# Minibinder mutations against a Nocardiopsis SH3 domain-containing protein

The target is an SH3 domain-containing protein from Nocardiopsis.

Target sequence: MRILQGAGAAACAAVLAMAPVQAAQAGEPVCEQVASARDSTGATLWIETCDPYAVRAGGENLAPGATVVLREAGKGMYLAEATVAEGEDWAVTEYWSGYVGYGEDRPYGHVATVDIGDGNELILRDF

Starting binder: GSVKELTDKDIEEIYEKYKDVENAYPAIYKKKDEDGDKYEVATFYDENDNVLGAFAKDGEEVKPV

The two are predicted to dock like this:
């Protein structure tokens, strides 16, 4: 789900953004945050993609032990995860850049989730 | 159990209920019911993080929960 990308800049701008997008240099990927969500506890999720293709997810204001999981949106194939360490309130996955069997196409989209307690997961979809 | 997913169209429909609420925002959650089956809930908040409403899909219809 591309939460609020077409509905207004406030949703994208109000969520804690990752570090500023670094300008492209010769031979370096260009990466940018493409989706974000938050809830009332201040927990956030975001997804970052790059050109050449790579993807990661992260979140802030998370409880220790919470796990951010990143999957591709179509078949739900697991891509990456990261768990919030004791004493910290954030997690960021490693980049995933593998081949998904779609020829030159990147995955259609990505789904990030994080457990926020009481059996609940916050969900962010980016198509 | 099965996962009852909310689509972008579902979220847009719920947004219309709160079109007059300044800076309303959704959070989408995956939850478990009493039988352990998973379902999705969209909770809408005002800018002060008060709950405006929470919605889930029942069949093809989006209903308050």
């Amino acid at each position: 789900m591309r939460i609020l990308q077409g509905a207004g800049a406030a949703a994208c701008a109000a969520v804690l953004a990752m570090a500023p997008v670094q300008a492209a240099q010769a031979g370096e990927p260009v990466c940018e945050q493409v989706a974000s969500a938050r809830d009332s506890t201040g927990a956030t999720l975001w997804i970052e993609t790059c050109d050449p293709y790579a993807v990661r997810a992260g979140g802030e204001n998370l409880a220790p032990g919470a796990t951010v999981v990143l999957r591709e949106a179509g078949k739900g194939m697991y891509l990456a995860e990261a768990t919030v360490a004791e004493g910290e309130d954030w997690a960021v996955t490693e980049y995933w850049s593998g081949y998904v069997g779609y020829g030159e196409d990147r995955p259609y989209g990505h789904v990030a989730t994080v457990d926020i307690g009481d059996g609940n997961e916050l969900i962010l979809r980016d198509f | 159990g099965s996962v009852k997913e909310l689509t972008d169209k579902d979220i847009e429909e719920i947004y219309e209920k709160y079109k007059d609420v300044e800076n309303a925002y959704p959070a989408i959650y995956k939850k478990k019911d009493e039988d352990g089956d998973k379902y999705e809930v969209a909770t809408f908040y005002d800018e002060n993080d008060n709950v405006l409403g929470a919605f889930a899909k029942d069949g093809e219809e989006v209903k308050p929960v």

All structures and binding effects described here are computed, not measured.

## 1. What do the binder mutations K30→V and K31→Y do?

Prediction: The pair is computed to be unfavorable. In the binder's first strand, K30 makes a backbone hydrogen bond with target E121 and rests against target I123, while K31 touches target N120. The mutant trades two flexible, positive side chains for neutral ones. It cannot be placed reliably, so its contacts are unknown. The starting binder remains the baseline.

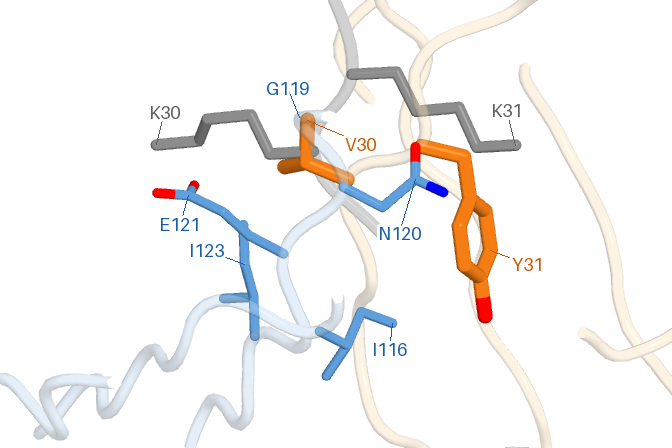
K30→V and K31→Y near target N120, E121 and I123, with old side chains gray, new ones orange and target residues blue. In every panel, a dashed line is a polar contact in that particular model; only those that persist from model to model count as bonds in the text.

## 2. How does the binder fare with K31→R and Y45→F?

Prediction: This mutant is computed to be unfavorable. Arginine keeps the positive charge of binder K31, beside target N120. Phenylalanine removes only the hydroxyl of second-strand Y45, which lies against target S40. Although both mutations are conservative, no dependable binding arrangement emerges to explain the result.

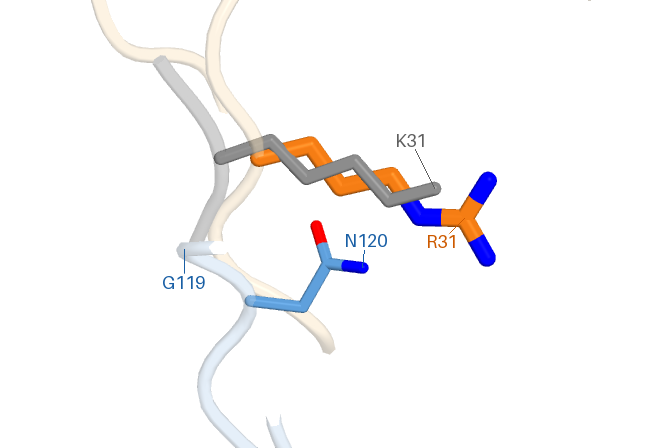
K31→R beside target G119 and N120.

## 3. What follows from I28→L and K30→R in the binder's first strand?

Prediction: The effect is computed to be strongly favorable. Both positions keep their backbone hydrogen bonds, 28 with target I123 and 30 with target E121. L28 lies against target I123 and R125, where isoleucine met M1 and I123. R30 adds a salt bridge to target E121, and binder L6 gains a backbone hydrogen bond to target R125.

Arginine's reach and leucine's different branching may suit this strand pairing, though their contributions cannot be separated. This mutant becomes the baseline.

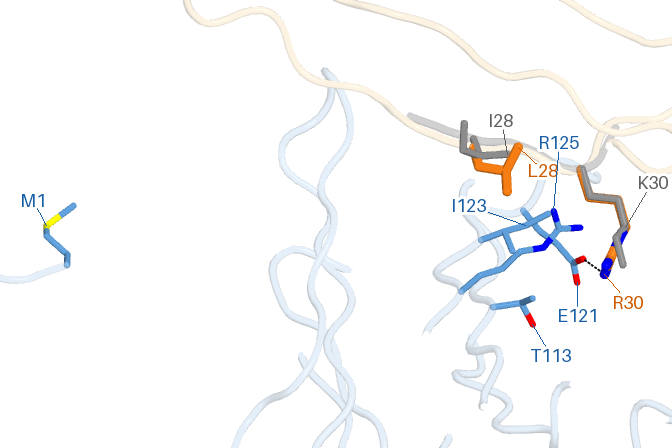
I28→L and K30→R with target M1, E121, I123 and R125.

## 4. What if the binder's strands carry K32→H and E40→I?

Prediction: Together they are computed to be strongly unfavorable. Binder K32 only grazes target G119 and N120, whereas E40 sits against target I123 and forms a salt bridge with R125. Isoleucine cannot supply that charge pair. This is a plausible cost, but the mutant has no reliable placement to confirm it.

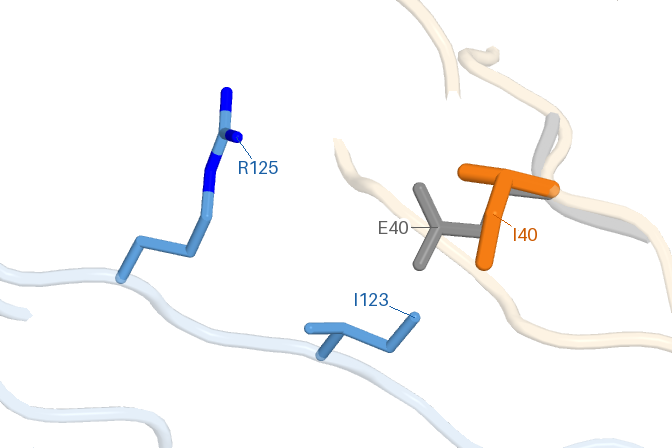
E40→I near target I123 and R125.

## 5. How do Y25→Q and E40→R affect the binder?

Prediction: They are computed to be strongly unfavorable. First-strand Y25 covers target R38 and D39 and hydrogen-bonds to R38, while glutamine holds no lasting contact. Binder R40 still touches target I123 but loses the salt bridge to R125.

Binder Y29 gains a hydrogen bond to target D39, yet binder L6 loses its bond to R125 and A27 its contact with D39. Losing the ring, reversing the charge or both could be responsible.

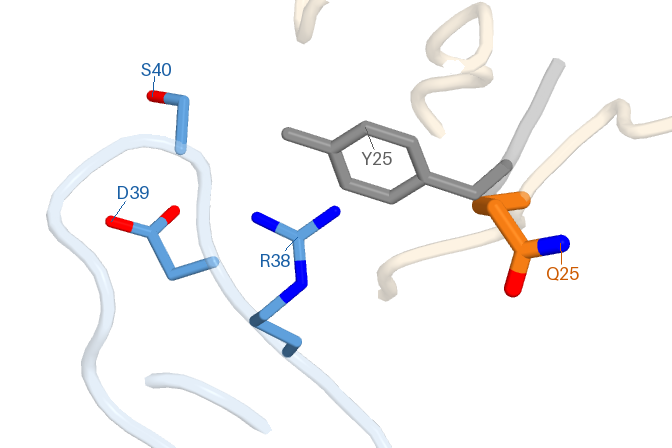
Y25→Q beside target R38, D39 and S40.

## 6. What comes of the binder mutations I14→L and A27→N?

Prediction: The outcome is computed to be strongly unfavorable. Position 14, in the first helix, makes no persistent target contact with either side chain. First-strand A27 fits against target D39, whereas asparagine hydrogen-bonds to the target's R38 backbone and touches L122.

The binder shifts, its Y29 gaining a hydrogen bond to target D39 and its Y25 losing hold of R38 and D39. This suggests that position 27 has little room for a larger side chain.

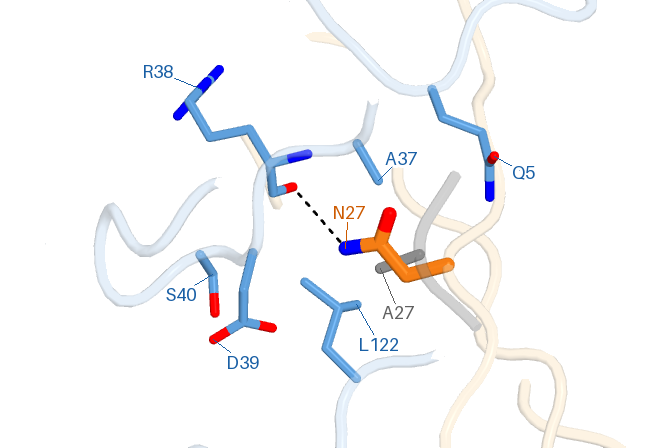
A27→N among target R38, D39 and L122.

## 7. Where do L28→I and K31→R leave the binder?

Prediction: This first-strand pair is computed to be unfavorable. I28 keeps the backbone bond and packing with target I123 but no longer reaches R125, and binder L6 loses its bond to that arginine. R31 adds a hydrogen bond to target N120, apparently too little to compensate. The result fits a preference for leucine at 28 without isolating it.

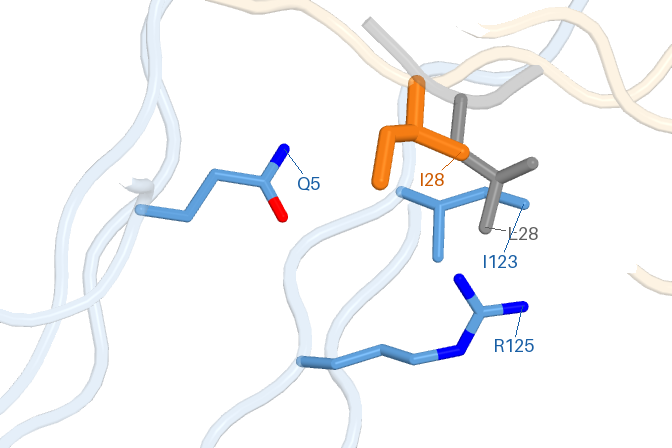
L28→I with target Q5, I123 and R125.

## 8. What happens with L6→D and A27→Y in the binder?

Prediction: The combination is computed to be strongly unfavorable. In the baseline, loop residue L6 makes a backbone hydrogen bond to target R125, and A27 sits against target D39. The mutant's placement is too uncertain to show new contacts. Crowding by tyrosine would agree with mutant 6, though the new charge in the loop may also matter.

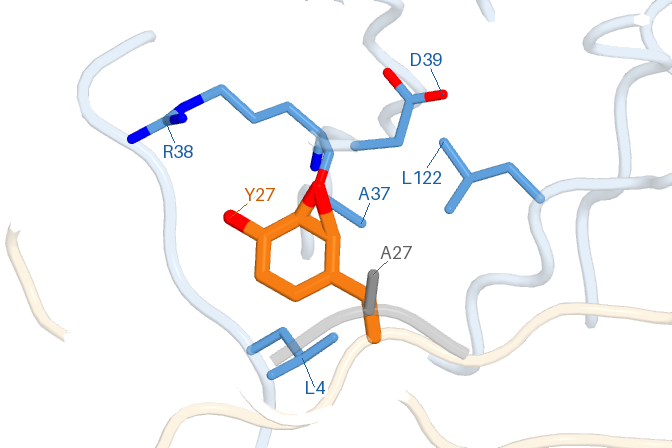
A27→Y near target R38, D39 and L122.

## 9. How does the binder respond to D8→T and D49→N?

Prediction: The response is computed to be favorable. In the first helix, D8 lies against target F127, while threonine only brushes F127 and R125. Loop residue 49 stays against target S40, exchanging a salt bridge with target R38 for a hydrogen bond to the S40 backbone.

Asparagine's amide can donate a hydrogen bond, which may suit this target loop, and removing a charge beside a phenyl ring could also help. Both mutations join the baseline.

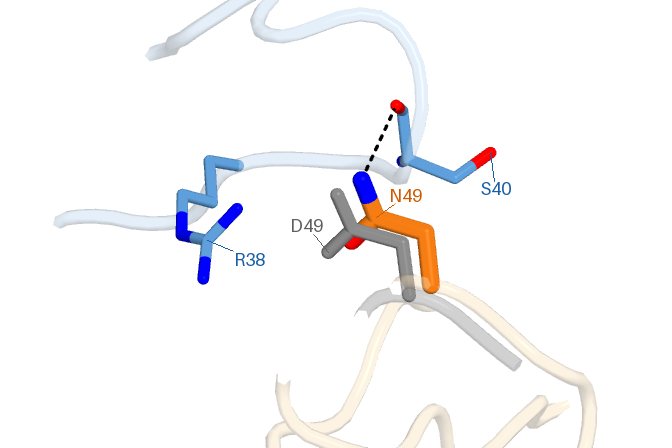
D49→N beside target R38 and S40.

## 10. What is the effect of binder mutations L6→K and K31→I?

Prediction: It is computed to be strongly unfavorable. I31 touches target N120 as lysine did, and binder K32 gains a backbone hydrogen bond there. Around target R125, however, the binder loses the position 6 hydrogen bond and the L28 contact, and its R30 brings a like charge close. The cost may therefore lie near R125.

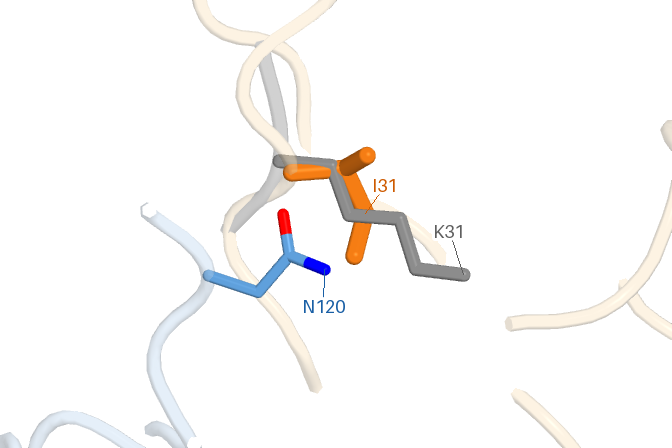
K31→I next to target N120.

## 11. What do L6→Q and E12→K bring to the binder?

Prediction: These mutations are computed to be unfavorable. Helix position 12 has no regular target contact before or after. Q6 loses the backbone bond to target R125, binder L28 slips off that arginine, and binder R30 ends up near its positive charge. At target N120, binder V65 takes over from K31. Leucine at 6 may help position the loop, although the charge reversal at 12 could act indirectly.

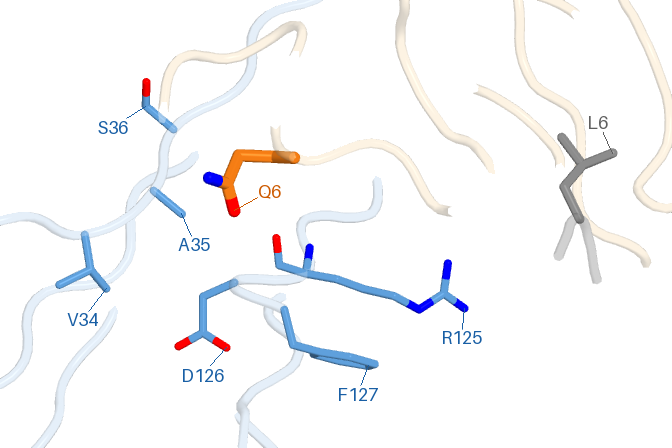
L6→Q near target R125, D126 and F127, with the old binder superimposed on the new pose.

## 12. What if the binder's first helix takes T8→K and Y15→K?

Prediction: The mutant is computed to be favorable. T8 lightly touches target R125 and F127, K8 brushes only F127, and position 15 holds no contact either way. Elsewhere, binder E5 gains packing and a salt bridge with target R125, while binder L28 loses contact with that arginine and R30 sits close to its like charge.

The salt bridge may outweigh these costs, but contacts at the mutated sites do not explain the gain. Both lysines are carried into the baseline.

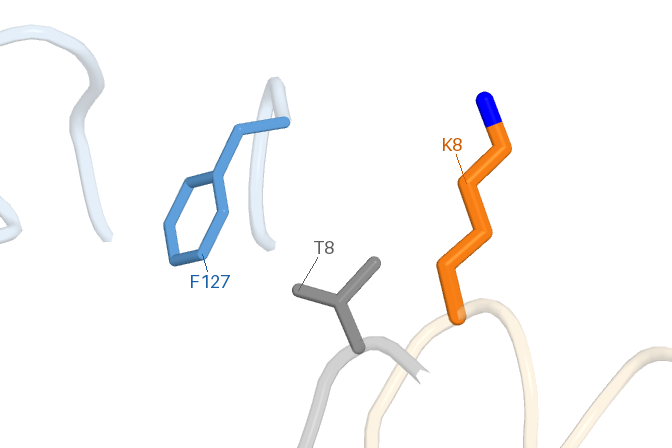
T8→K beside target F127.

## 13. How do binder mutations L6→G and L28→R play out?

Prediction: They are computed to be strongly unfavorable. L6 now only skims target R125, and glycine gives up even that. R28 retains the backbone bond to target I123 but loses leucine's packing there and places a positive charge near R125. Repulsion and lost nonpolar contact are likely costs, perhaps along with a looser loop.

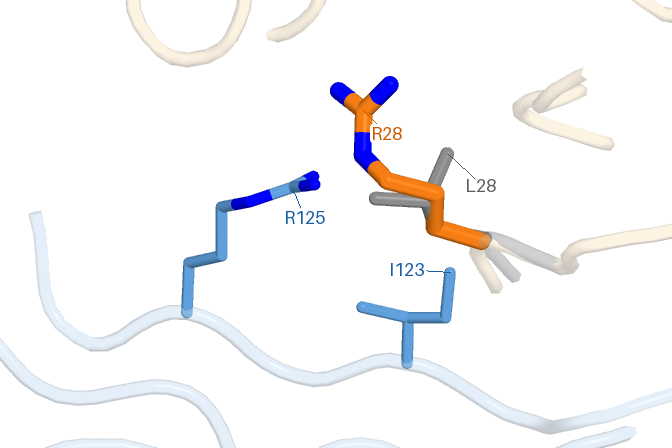
L28→R with target I123 and R125.

## 14. What results from Y29→N and K32→Y in the binder's first strand?

Prediction: The result is computed to be strongly unfavorable. Y29 hydrogen-bonds to target D39 and nestles against D39, I116 and L122. The smaller asparagine instead touches target E121 and bonds to its backbone. Binder position 32 gains only a glancing contact with target G119. Losing the ring that spans polar and nonpolar neighbors probably matters most.

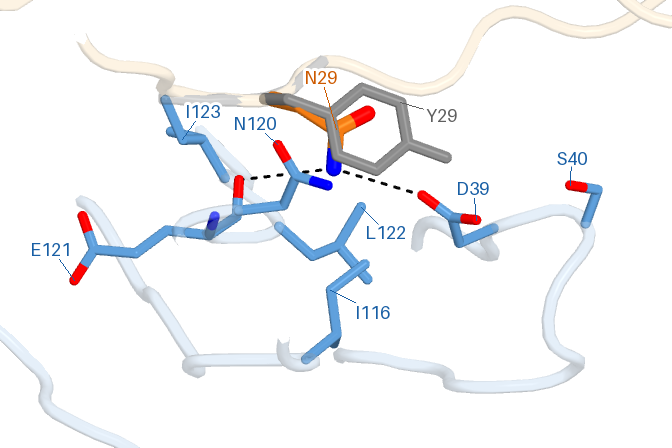
Y29→N among target D39, I116, E121 and L122.

## 15. How does a binder with E5→D and Y25→I compare?

Prediction: Against the baseline, it is computed to be strongly unfavorable. Aspartate keeps the charge of loop residue E5 but is shorter, and the packing and salt bridge with target R125 disappear. I25 only grazes target R38, where tyrosine covered R38 and D39, and binder A27 loses D39 too.

Binder L6 and L28 regain their contacts with target R125, and N49 hydrogen-bonds to target R38. These gains seem unable to replace the lost reach and aromatic surface.

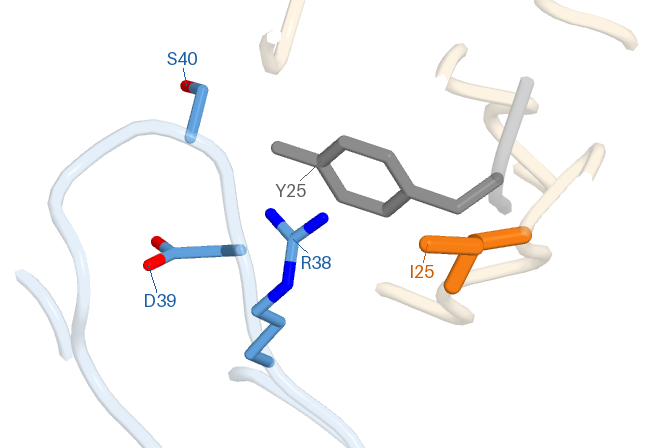
Y25→I near target R38, D39 and S40.

## 16. What do A27→N and R30→V mean for the binder?

Prediction: The pair is computed to be strongly unfavorable. Valine cannot reproduce the salt bridge from binder R30 to target E121, and asparagine again enlarges the side chain facing target D39. Either could hurt, but the modelled complex is too uncertain to show how.

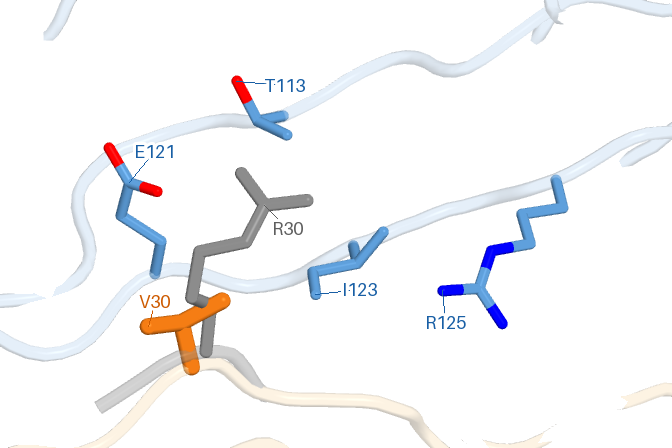
R30→V with target T113, E121, I123 and R125.

## 17. What happens when the binder takes A27→G and E40→K?

Prediction: This mutant is computed to be strongly unfavorable. Glycine removes the methyl group that meets target D39 and may loosen the first strand. Lysine reverses the charge that pairs with target R125. With no trustworthy placement of the mutant, both explanations remain inferences.

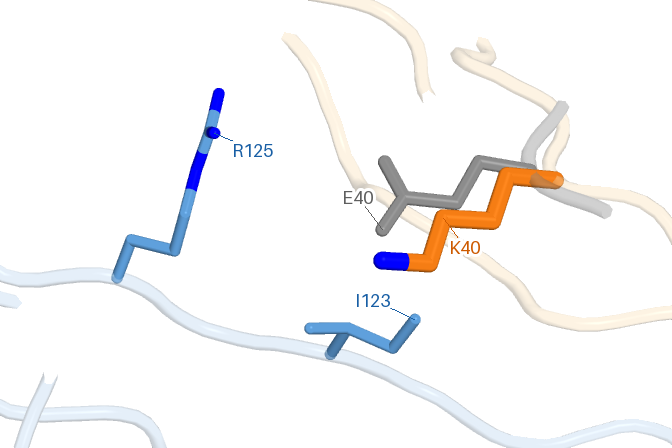
E40→K beside target I123 and R125.

## What this target wants from a binder

The best design is mutant 12, which carries D8→K, Y15→K, I28→L, K30→R and D49→N. Relative to the start, this set is computed to be strongly favorable, and the interface is modelled with confidence.

Final binder: GSVKELTKKDIEEIKEKYKDVENAYPALYRKKDEDGDKYEVATFYDENNNVLGAFAKDGEEVKPV

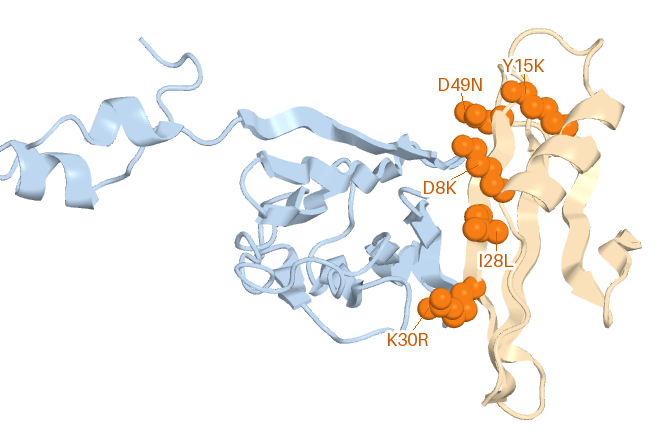
The final complex, with the target pale blue, the binder pale orange and side chains that differ from the start as orange spheres.

The predictions favor a binder strand whose positions 28 and 30 pair with the backbone of target I123 and E121. They favor leucine at 28 for nonpolar contact and arginine at 30 for a salt bridge to E121. Along the same strand, they prefer aromatic Y25 over target R38 and D39, small A27 against D39, and Y29 spanning D39, I116 and L122.

Around this core, they favor glutamates at binder positions 5 and 40 to pair with target R125, and Y45 and N49 beside target S40. Binder L6 and K31 are best retained, since every mutant altering either is computed to be unfavorable. The helix lysines at 8 and 15 have no clear direct role.

The predictions argue against positive charge at binder positions 28 and 40, replacing alanine at 27, shortening the side chains at 5 and 30, and removing the rings at 25 and 29. Because the mutations come in pairs, each single-position preference is an inference.